The binder covers a surface of its target, a DUF3887 domain-containing protein from Sphingomonadales, where a helix rich in hydrophobic side chains lies beside a strand, with acidic residues nearby.

Target sequence: MKLFRAILYIISLAVATPSLAQATPETLANDVLVAYQKGNVDEFSKLVTASPLLDKTATLKAQIKTNIQTLLDIYGPVEGWELVRAKSASDRYVENSYLIFQNEYATRLKLSFYKRSSGWIIASFKIDDSISELLEEAD

The binder is a 117-residue nanobody, starting from: QLQLVESGGGLVQAGGSMRLSCAASGSIINKVMGWHRQAPGKQRELVAAIMVDRTSYDDSVKGRFTISRDNTKNTVYLQMNSLKVEDTAVYYCARLLVNNDPGDYYWGQGTQVTVSS

Structure prediction before any mutation:
């Protein structure tokens, strides 16, 4: 009994700071995509508005939650995704484009990342129905 | 750029009905189209959205409002029934876009709906 309580307490502390301590464009994108796949609109909105560069009002966060829920309602459950394009303007600014496979159709997610001295942040995001633009970006 | 023009607003008594129209300059077949509204001193909010035959509604309008479209006319409609004073707002049509820039939507002048008690 006494050892069980000590083990449980240690396990709780070990989980306190997961992937955010090692944030990269890849881990940030994965967290956003997983939140979208789970329909966790609160977590999605939190992740994409966490940047100080985005100085977000409660209005923007609420609009993001509502509109993401609408995309999930319209396009259906997320079945998977694929990184289609990764571009670097420098080693401190990266843009990734994802094709997201949903039950009814696909959506496009664009994420831009900036590396601050304190680590990587999401600088901007866009999710929409502009799938054909992924094909045109080959130039 | 898809150009969108809202019309059909006006003054109506509570309990009444009204139909709004949104004319698009081009095809809306595979676009997610939405109706939004903004009451005085309040934030703009998504009211209803449609893609093909799939729809989504804000809880405040479910069962009273119906979004629909006519692809041959490139037009989206909002049928509003059992109108309440709290439905008073400017109504806007827009293609649904989700990003972290509130100015990135292409808003027109909208159409005023005023519901009197």
């Amino acid at each position: 009994m006494k050892l069980f309580r000590a083990i449980l307490y240690i396990i709780s502390l070990a989980v306190a700071t997961p992937s955010l301590a090692q944030a990269t464009p890849e881990t940030l994108a994965n967290d956003v995509l997983v939140a979208y796949q789970k329909g966790n609109v609160d977590e999605f909105s939190k992740l994409v508005t966490a940047s100080p560069l985005l100085d977000k009002t409660a209005t923007l966060k609420a609009q993001i939650k509502t509109n993401i829920q609408t995309l999930l309602d319209i396009y259906g459950p997320v079945e998977g995704w694929e990184l289609v394009r990764a571009k670097s303007a420098s080693d401190r600014y990266v843009e990734n484009s994802y094709l997201i496979f949903q039950n009814e159709y696909a959506t496009r997610l664009k994420l831009s990342f900036y590396k601050r001295s304190s680590g990587w942040i999401i600088a901007s995001f866009k999710i929409d129905d502009s799938i054909s633009e992924l094909l045109e970006e080959a130039d | 750029q898809l150009q969108l023009v809202e019309s059909g607003g006006g003054l109506v008594q509570a309990g009444g009905s009204m139909r709004l129209s949104c004319a698009a300059s081009g095809s809306i077949i595979n676009k997610v189209m939405g109706w939004h509204r903004q009451a005085p001193g309040k934030q703009r909010e998504l009211v209803a959205a449609i893609m093909v035959d799939r729809t989504s509604y804000d809880d405040s309008v479910k069962g009273r409002f119906t979004i629909s479209r006519d692809n041959t006319k490139n037009t989206v409609y909002l049928q509003m029934n059992s109108l309440k004073v709290e439905d008073t707002a400017v109504y806007y049509c827009a293609r649904l876009l989700v990003n972290n820039d509130p100015g990135d939507y292409y808003w027109g002048q909208g159409t005023q709906v005023t519901v009197s008690s």

All structures and outcomes here are predictions from computed models of the interface, not measurements. Numbering runs sequentially along each chain, not by an antibody scheme. Changed residues are always the binder's, and the residues they touch are the target's.

Q: Binder Leu96, in CDR3, rests on the target helix at Asn67, Thr70 and Leu71. Would Leu96→Phe make the binder better?

A: Probably, yes, by a wide margin, and this becomes the current lead. Phenylalanine touches the same residues, but its broad ring may cover them more fully.

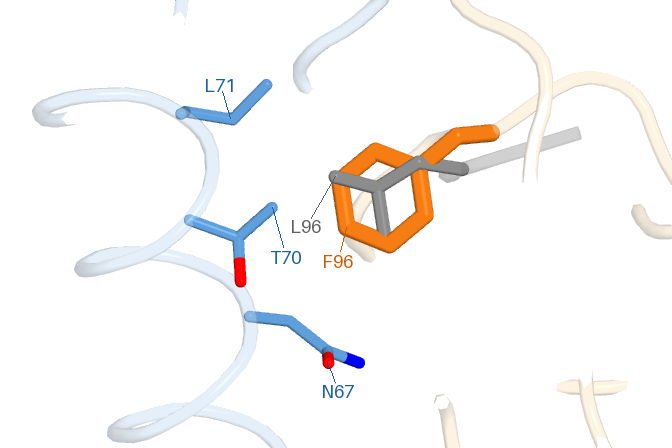
Leu96→Phe beside target Asn67, Thr70 and Leu71, with the old side chain gray, the new orange and target residues blue. Throughout, dashed lines are the polar contacts of just the one model drawn; only those that persist from model to model count as bonds in the text.

Q: Met51, in CDR2, lies against target Ile74 and Tyr75. How would Met51→Tyr alter engagement with the target?

A: Predicted engagement weakens sharply, so methionine stays. Tyrosine keeps both contacts and adds Tyr105, but its rigid ring may fit less comfortably than a flexible chain.

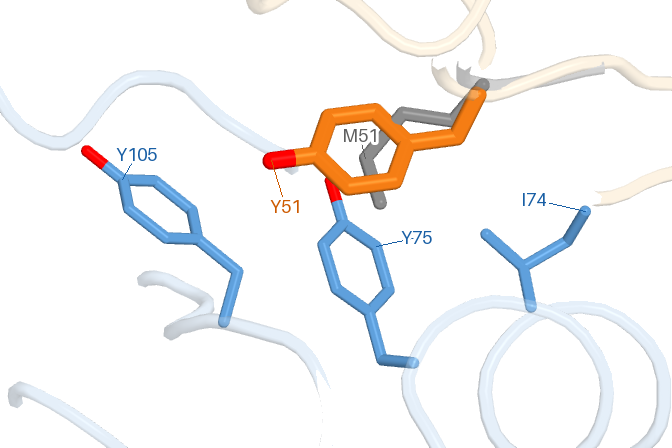
Met51→Tyr with target Ile74, Tyr75 and Tyr105.

Q: Binder Asp104, in CDR3, only grazes target Lys126. Is Asp104→Tyr enhancing, neutral or detrimental for predicted affinity?

A: Detrimental, and the change is dropped. Tyrosine finds no lasting contact and probably forfeits a loose attraction to the positive lysine.

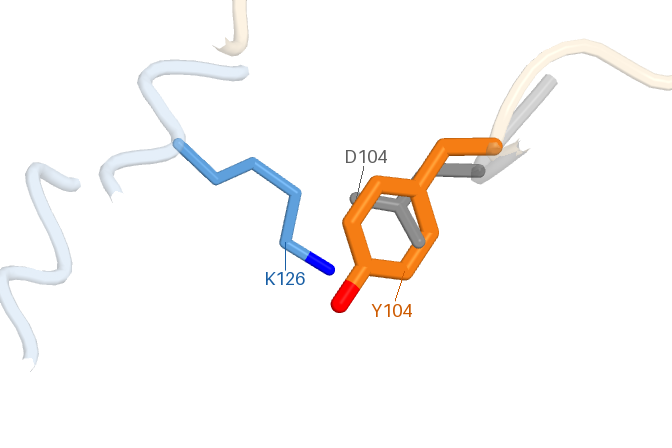
Asp104→Tyr with target Lys126.

Q: Asn100, in CDR3, touches target Leu54, Ser124 and Phe125, hydrogen-bonding to the Phe125 backbone. What is the expected binding outcome of Asn100→Pro?

A: A reduction, so asparagine stays. Proline touches only Phe125, and its constrained backbone may suit this version of the loop poorly.

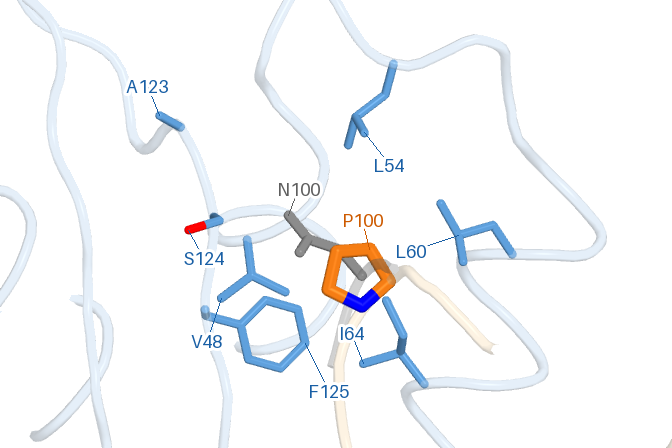
Asn100→Pro with target Leu54, Ser124 and Phe125.

Q: Val98, in CDR3, nestles among target Asn67, Ile68, Leu71 and Phe125, sharing a backbone hydrogen bond with Ile127. Would Val98→Phe improve the binder?

A: Probably not; it looks far worse and is discarded. The binder shifts, the Ile127 bond disappears, and the ring meets Asn67, Thr70, Leu71, Asp128 and Asp129. It seems too large for the space between helix and strand.

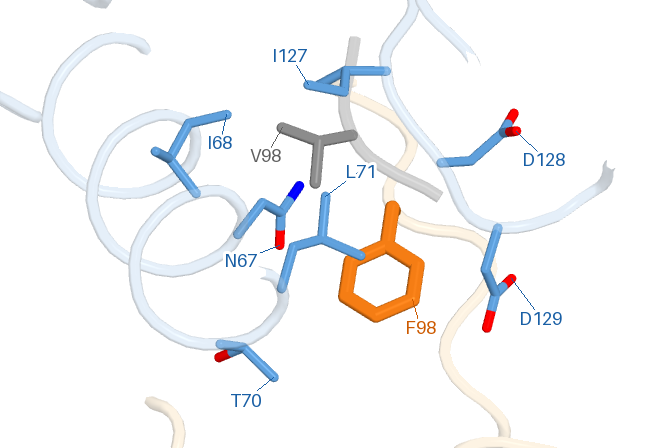
Val98→Phe with target Asn67, Leu71, Ile127 and Asp129.

Q: Ser56, in CDR2, hydrogen-bonds to target Asp73 and touches Ile74. How would Ser56→Asp affect engagement?

A: Modelled engagement is much weaker, so serine remains. Aspartate hydrogen-bonds to Thr70 and lies against Asp73 and Ile74. Repulsion between the two neighbouring carboxylates likely outweighs the new bond.

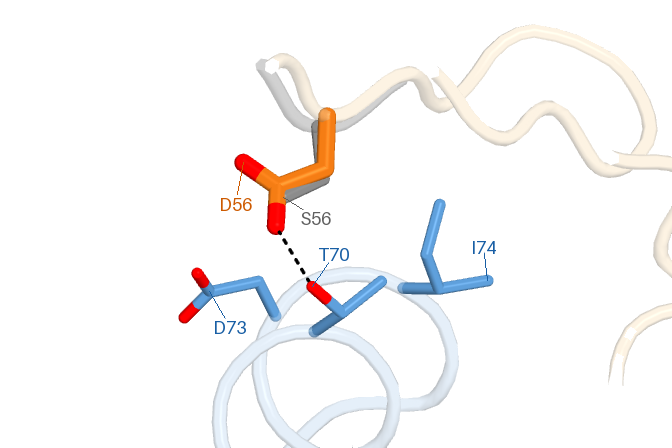
Ser56→Asp with target Thr70, Asp73 and Ile74.

Q: Val32, in CDR1, contacts target Tyr75 and makes a backbone hydrogen bond to Asp129. Is Val32→Leu enhancing, neutral or detrimental for computed affinity?

A: Enhancing, and Leu32 joins Phe96 in the current lead. Leucine keeps those interactions and also presses against Ile74 and Asp129. Its extra reach probably covers the hydrophobic Ile74 and Tyr75 patch better.

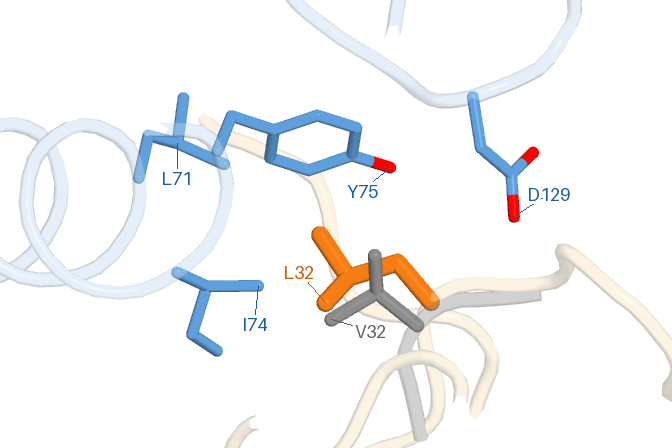
Val32→Leu with target Ile74, Tyr75 and Asp129.

Q: Asn100 now hydrogen-bonds to the backbones of target Val48 and Phe125 and touches Ser124. What binding outcome is predicted for Asn100→Tyr?

A: No meaningful shift, so the current lead stands. Tyrosine bonds to the Val48, Ala123 and Ser124 backbones and touches Leu54, Leu60, Ile64 and Phe125. The wider reach brings no evident benefit.

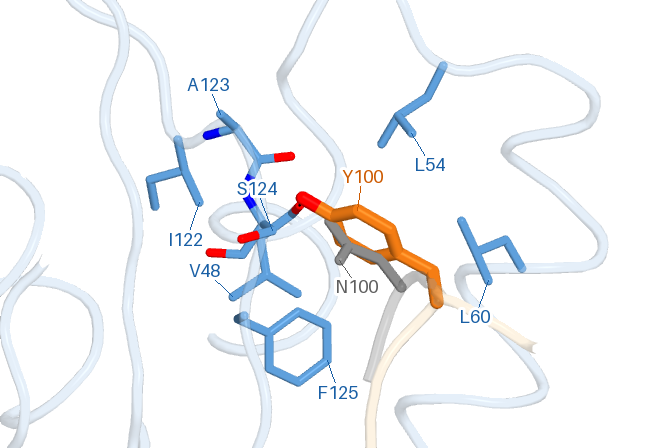
Asn100→Tyr with target Val48, Leu54, Leu60 and Ser124.

Q: With Asn100 still bonded to target Val48 and Phe125, would Asn100→His make the binder better?

A: Probably not; it looks unchanged and is not kept. Histidine loses the Phe125 bond, retains the Val48 bond, and contacts Leu54, Leu60, Ser124 and Phe125. This site seems to accept several arrangements.

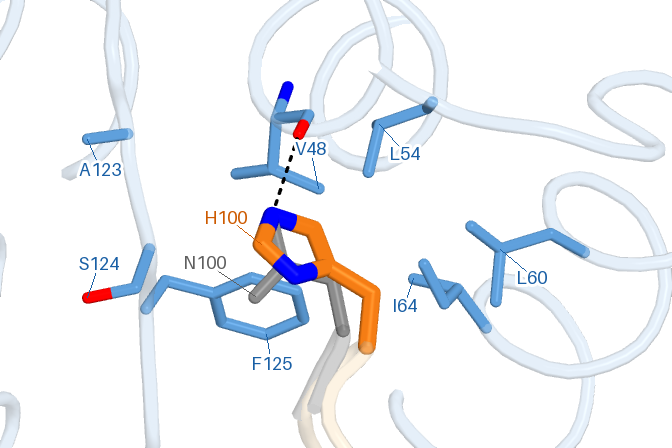
Asn100→His with target Val48, Leu54, Leu60 and Phe125.

Q: Val98 now contacts target Ile64, Asn67, Ile68, Leu71 and Phe125. How would Val98→Ile alter engagement?

A: It greatly weakens predicted engagement, and valine stays. Isoleucine keeps the Ile127 backbone bond and leans on that residue, but loses Ile64. Even one extra carbon may crowd this pocket.

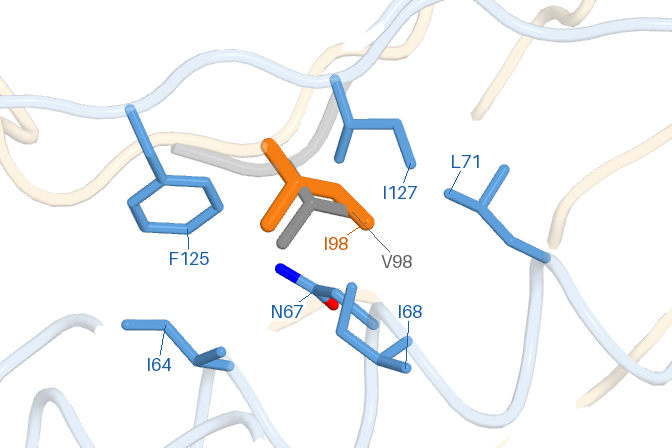
Val98→Ile with target Ile64, Leu71, Phe125 and Ile127.

Q: Lys31, in CDR1, just brushes target Asp129. Is Lys31→Glu enhancing, neutral or detrimental for modelled affinity?

A: Strongly detrimental, so lysine remains. The variant cannot be placed reliably on the target, leaving its contacts unknown. Repulsion between glutamate and Asp129 is a plausible cause.

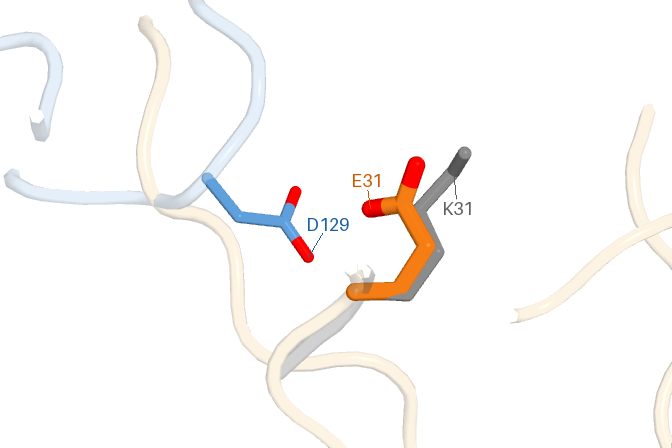
Lys31→Glu laid onto the earlier design's pose, with target Asp129.

Q: Val98 sits between the target helix and Phe125, touching Leu71. What is the expected binding outcome of Val98→Leu?

A: A large reduction, and the change is dropped. Leucine preserves the Ile127 bond and the other pocket contacts but loses Leu71. Since both isoleucine and leucine fare badly, size probably matters more than branching.

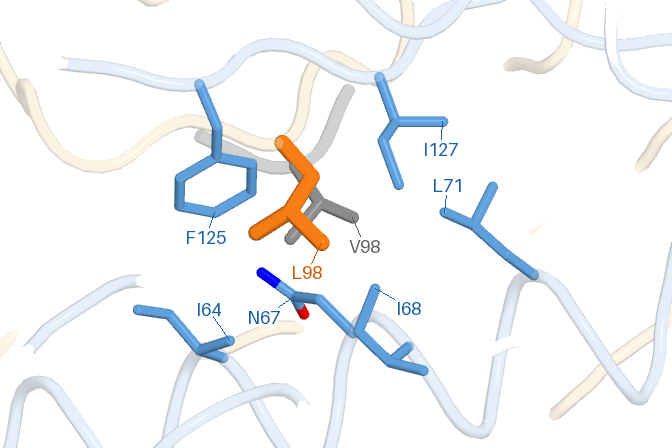
Val98→Leu with target Ile64, Leu71, Phe125 and Ile127.

Q: Asn99, in CDR3, rests against target Lys126. Would Asn99→Thr make the binder better?

A: Probably, yes, and Thr99 enters the current lead. Threonine keeps the Lys126 contact and adds a hydrogen bond to the Phe125 backbone, which likely steadies the loop along the strand.

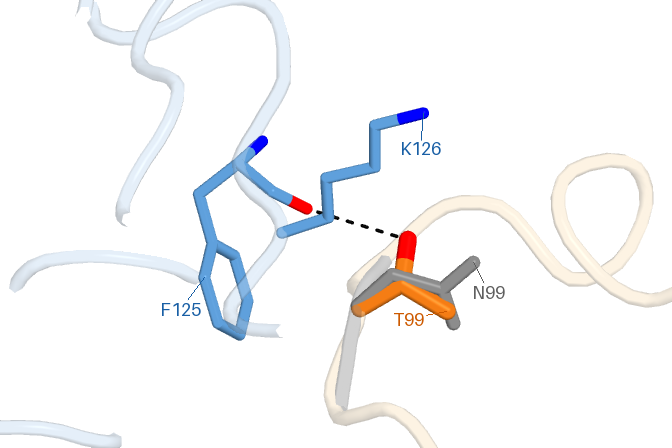
Asn99→Thr with target Phe125 and Lys126.

Q: Val98 still touches target Ile64, Asn67, Ile68, Leu71 and Phe125. How would Val98→Ala affect engagement?

A: Predicted engagement is about the same, and valine is retained. Alanine rests only against Asn67 and Phe125 but preserves the Ile127 backbone bond. The pocket apparently tolerates spare room better than crowding.

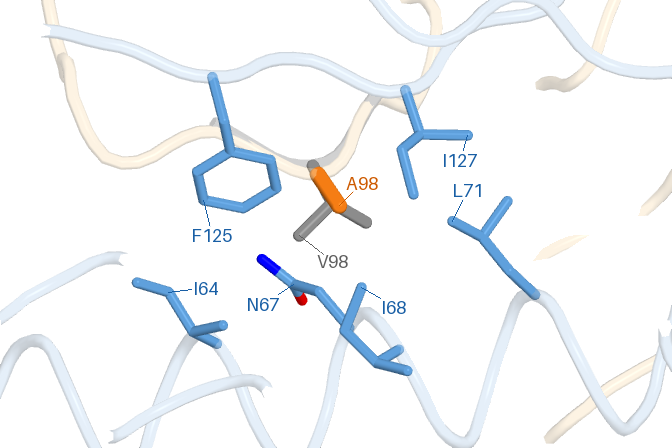
Val98→Ala with target Asn67, Phe125 and Ile127.

Q: Thr99 bonds to the target's Phe125 backbone and touches Lys126. Is Thr99→Leu enhancing, neutral or detrimental for predicted affinity?

A: Highly detrimental, so threonine stays. Leucine still meets Lys126, but the hydrogen bond goes, as does the backbone pairing of binder Asn100 with target Phe125. Threonine's small, hydroxyl-bearing side chain may help align this whole stretch.

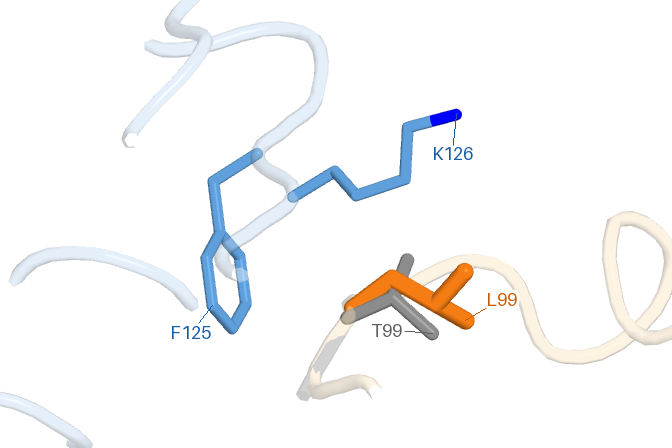
Thr99→Leu with target Phe125 and Lys126.

Q: Asn100 bonds to the backbones of target Val48 and Phe125 and touches Ser124. With binder Leu32 and Thr99 now present, what binding outcome is predicted for Asn100→Pro?

A: No meaningful shift, and the current lead stands. Proline touches Leu54 and Phe125, while binder Thr99 loses its Phe125 bond and Lys126 contact. The contacts do not explain why proline costs less than in its earlier round.

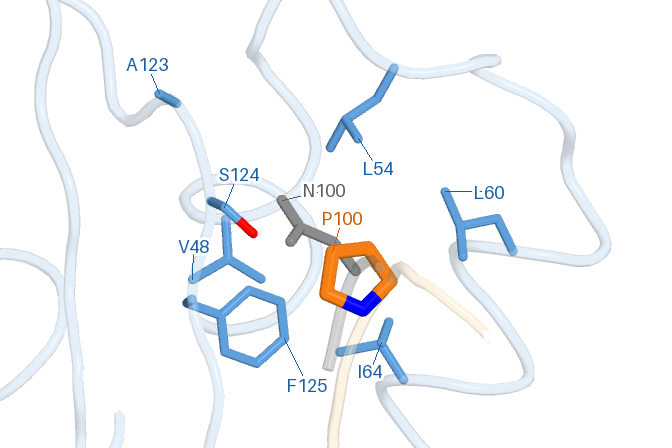
Asn100→Pro with target Val48, Leu54 and Phe125.

The best design overall combines Val32→Leu, Leu96→Phe and Asn99→Thr. It ranks far above the start, and its interface is predicted with confidence.

Its sequence: QLQLVESGGGLVQAGGSMRLSCAASGSIINKLMGWHRQAPGKQRELVAAIMVDRTSYDDSVKGRFTISRDNTKNTVYLQMNSLKVEDTAVYYCARFLVTNDPGDYYWGQGTQVTVSS

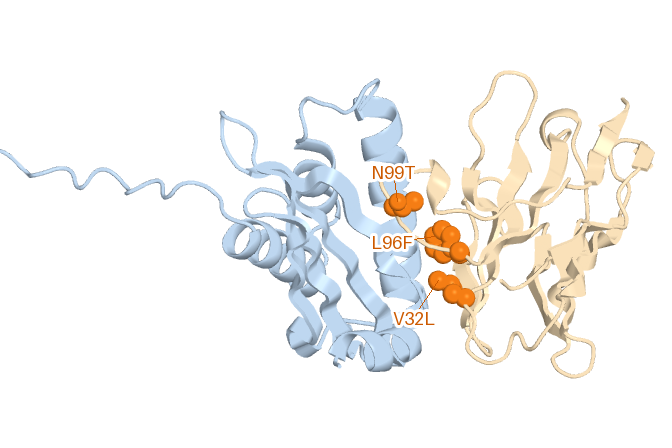
The final complex, with the target pale blue, the binder pale orange and side chains that differ from the start as orange spheres.

Against this target, the predictions favor hydrophobic coverage of the helix: an aromatic ring at binder position 96, leucine at 32, and flexible methionine over tyrosine at 51. Along the strand, they favor threonine at 99 and a small residue at 98, valine or alanine, whose backbone pairs with target Ile127. Position 100 accepts asparagine, histidine or tyrosine, while tolerance of proline depends on the surrounding design.

The predictions disfavor side chains larger than valine at 98, leucine at 99, and acids at 31 or 56, which face target Asp129 and Asp73. Negative charge is preferred to tyrosine at binder position 104, near target Lys126.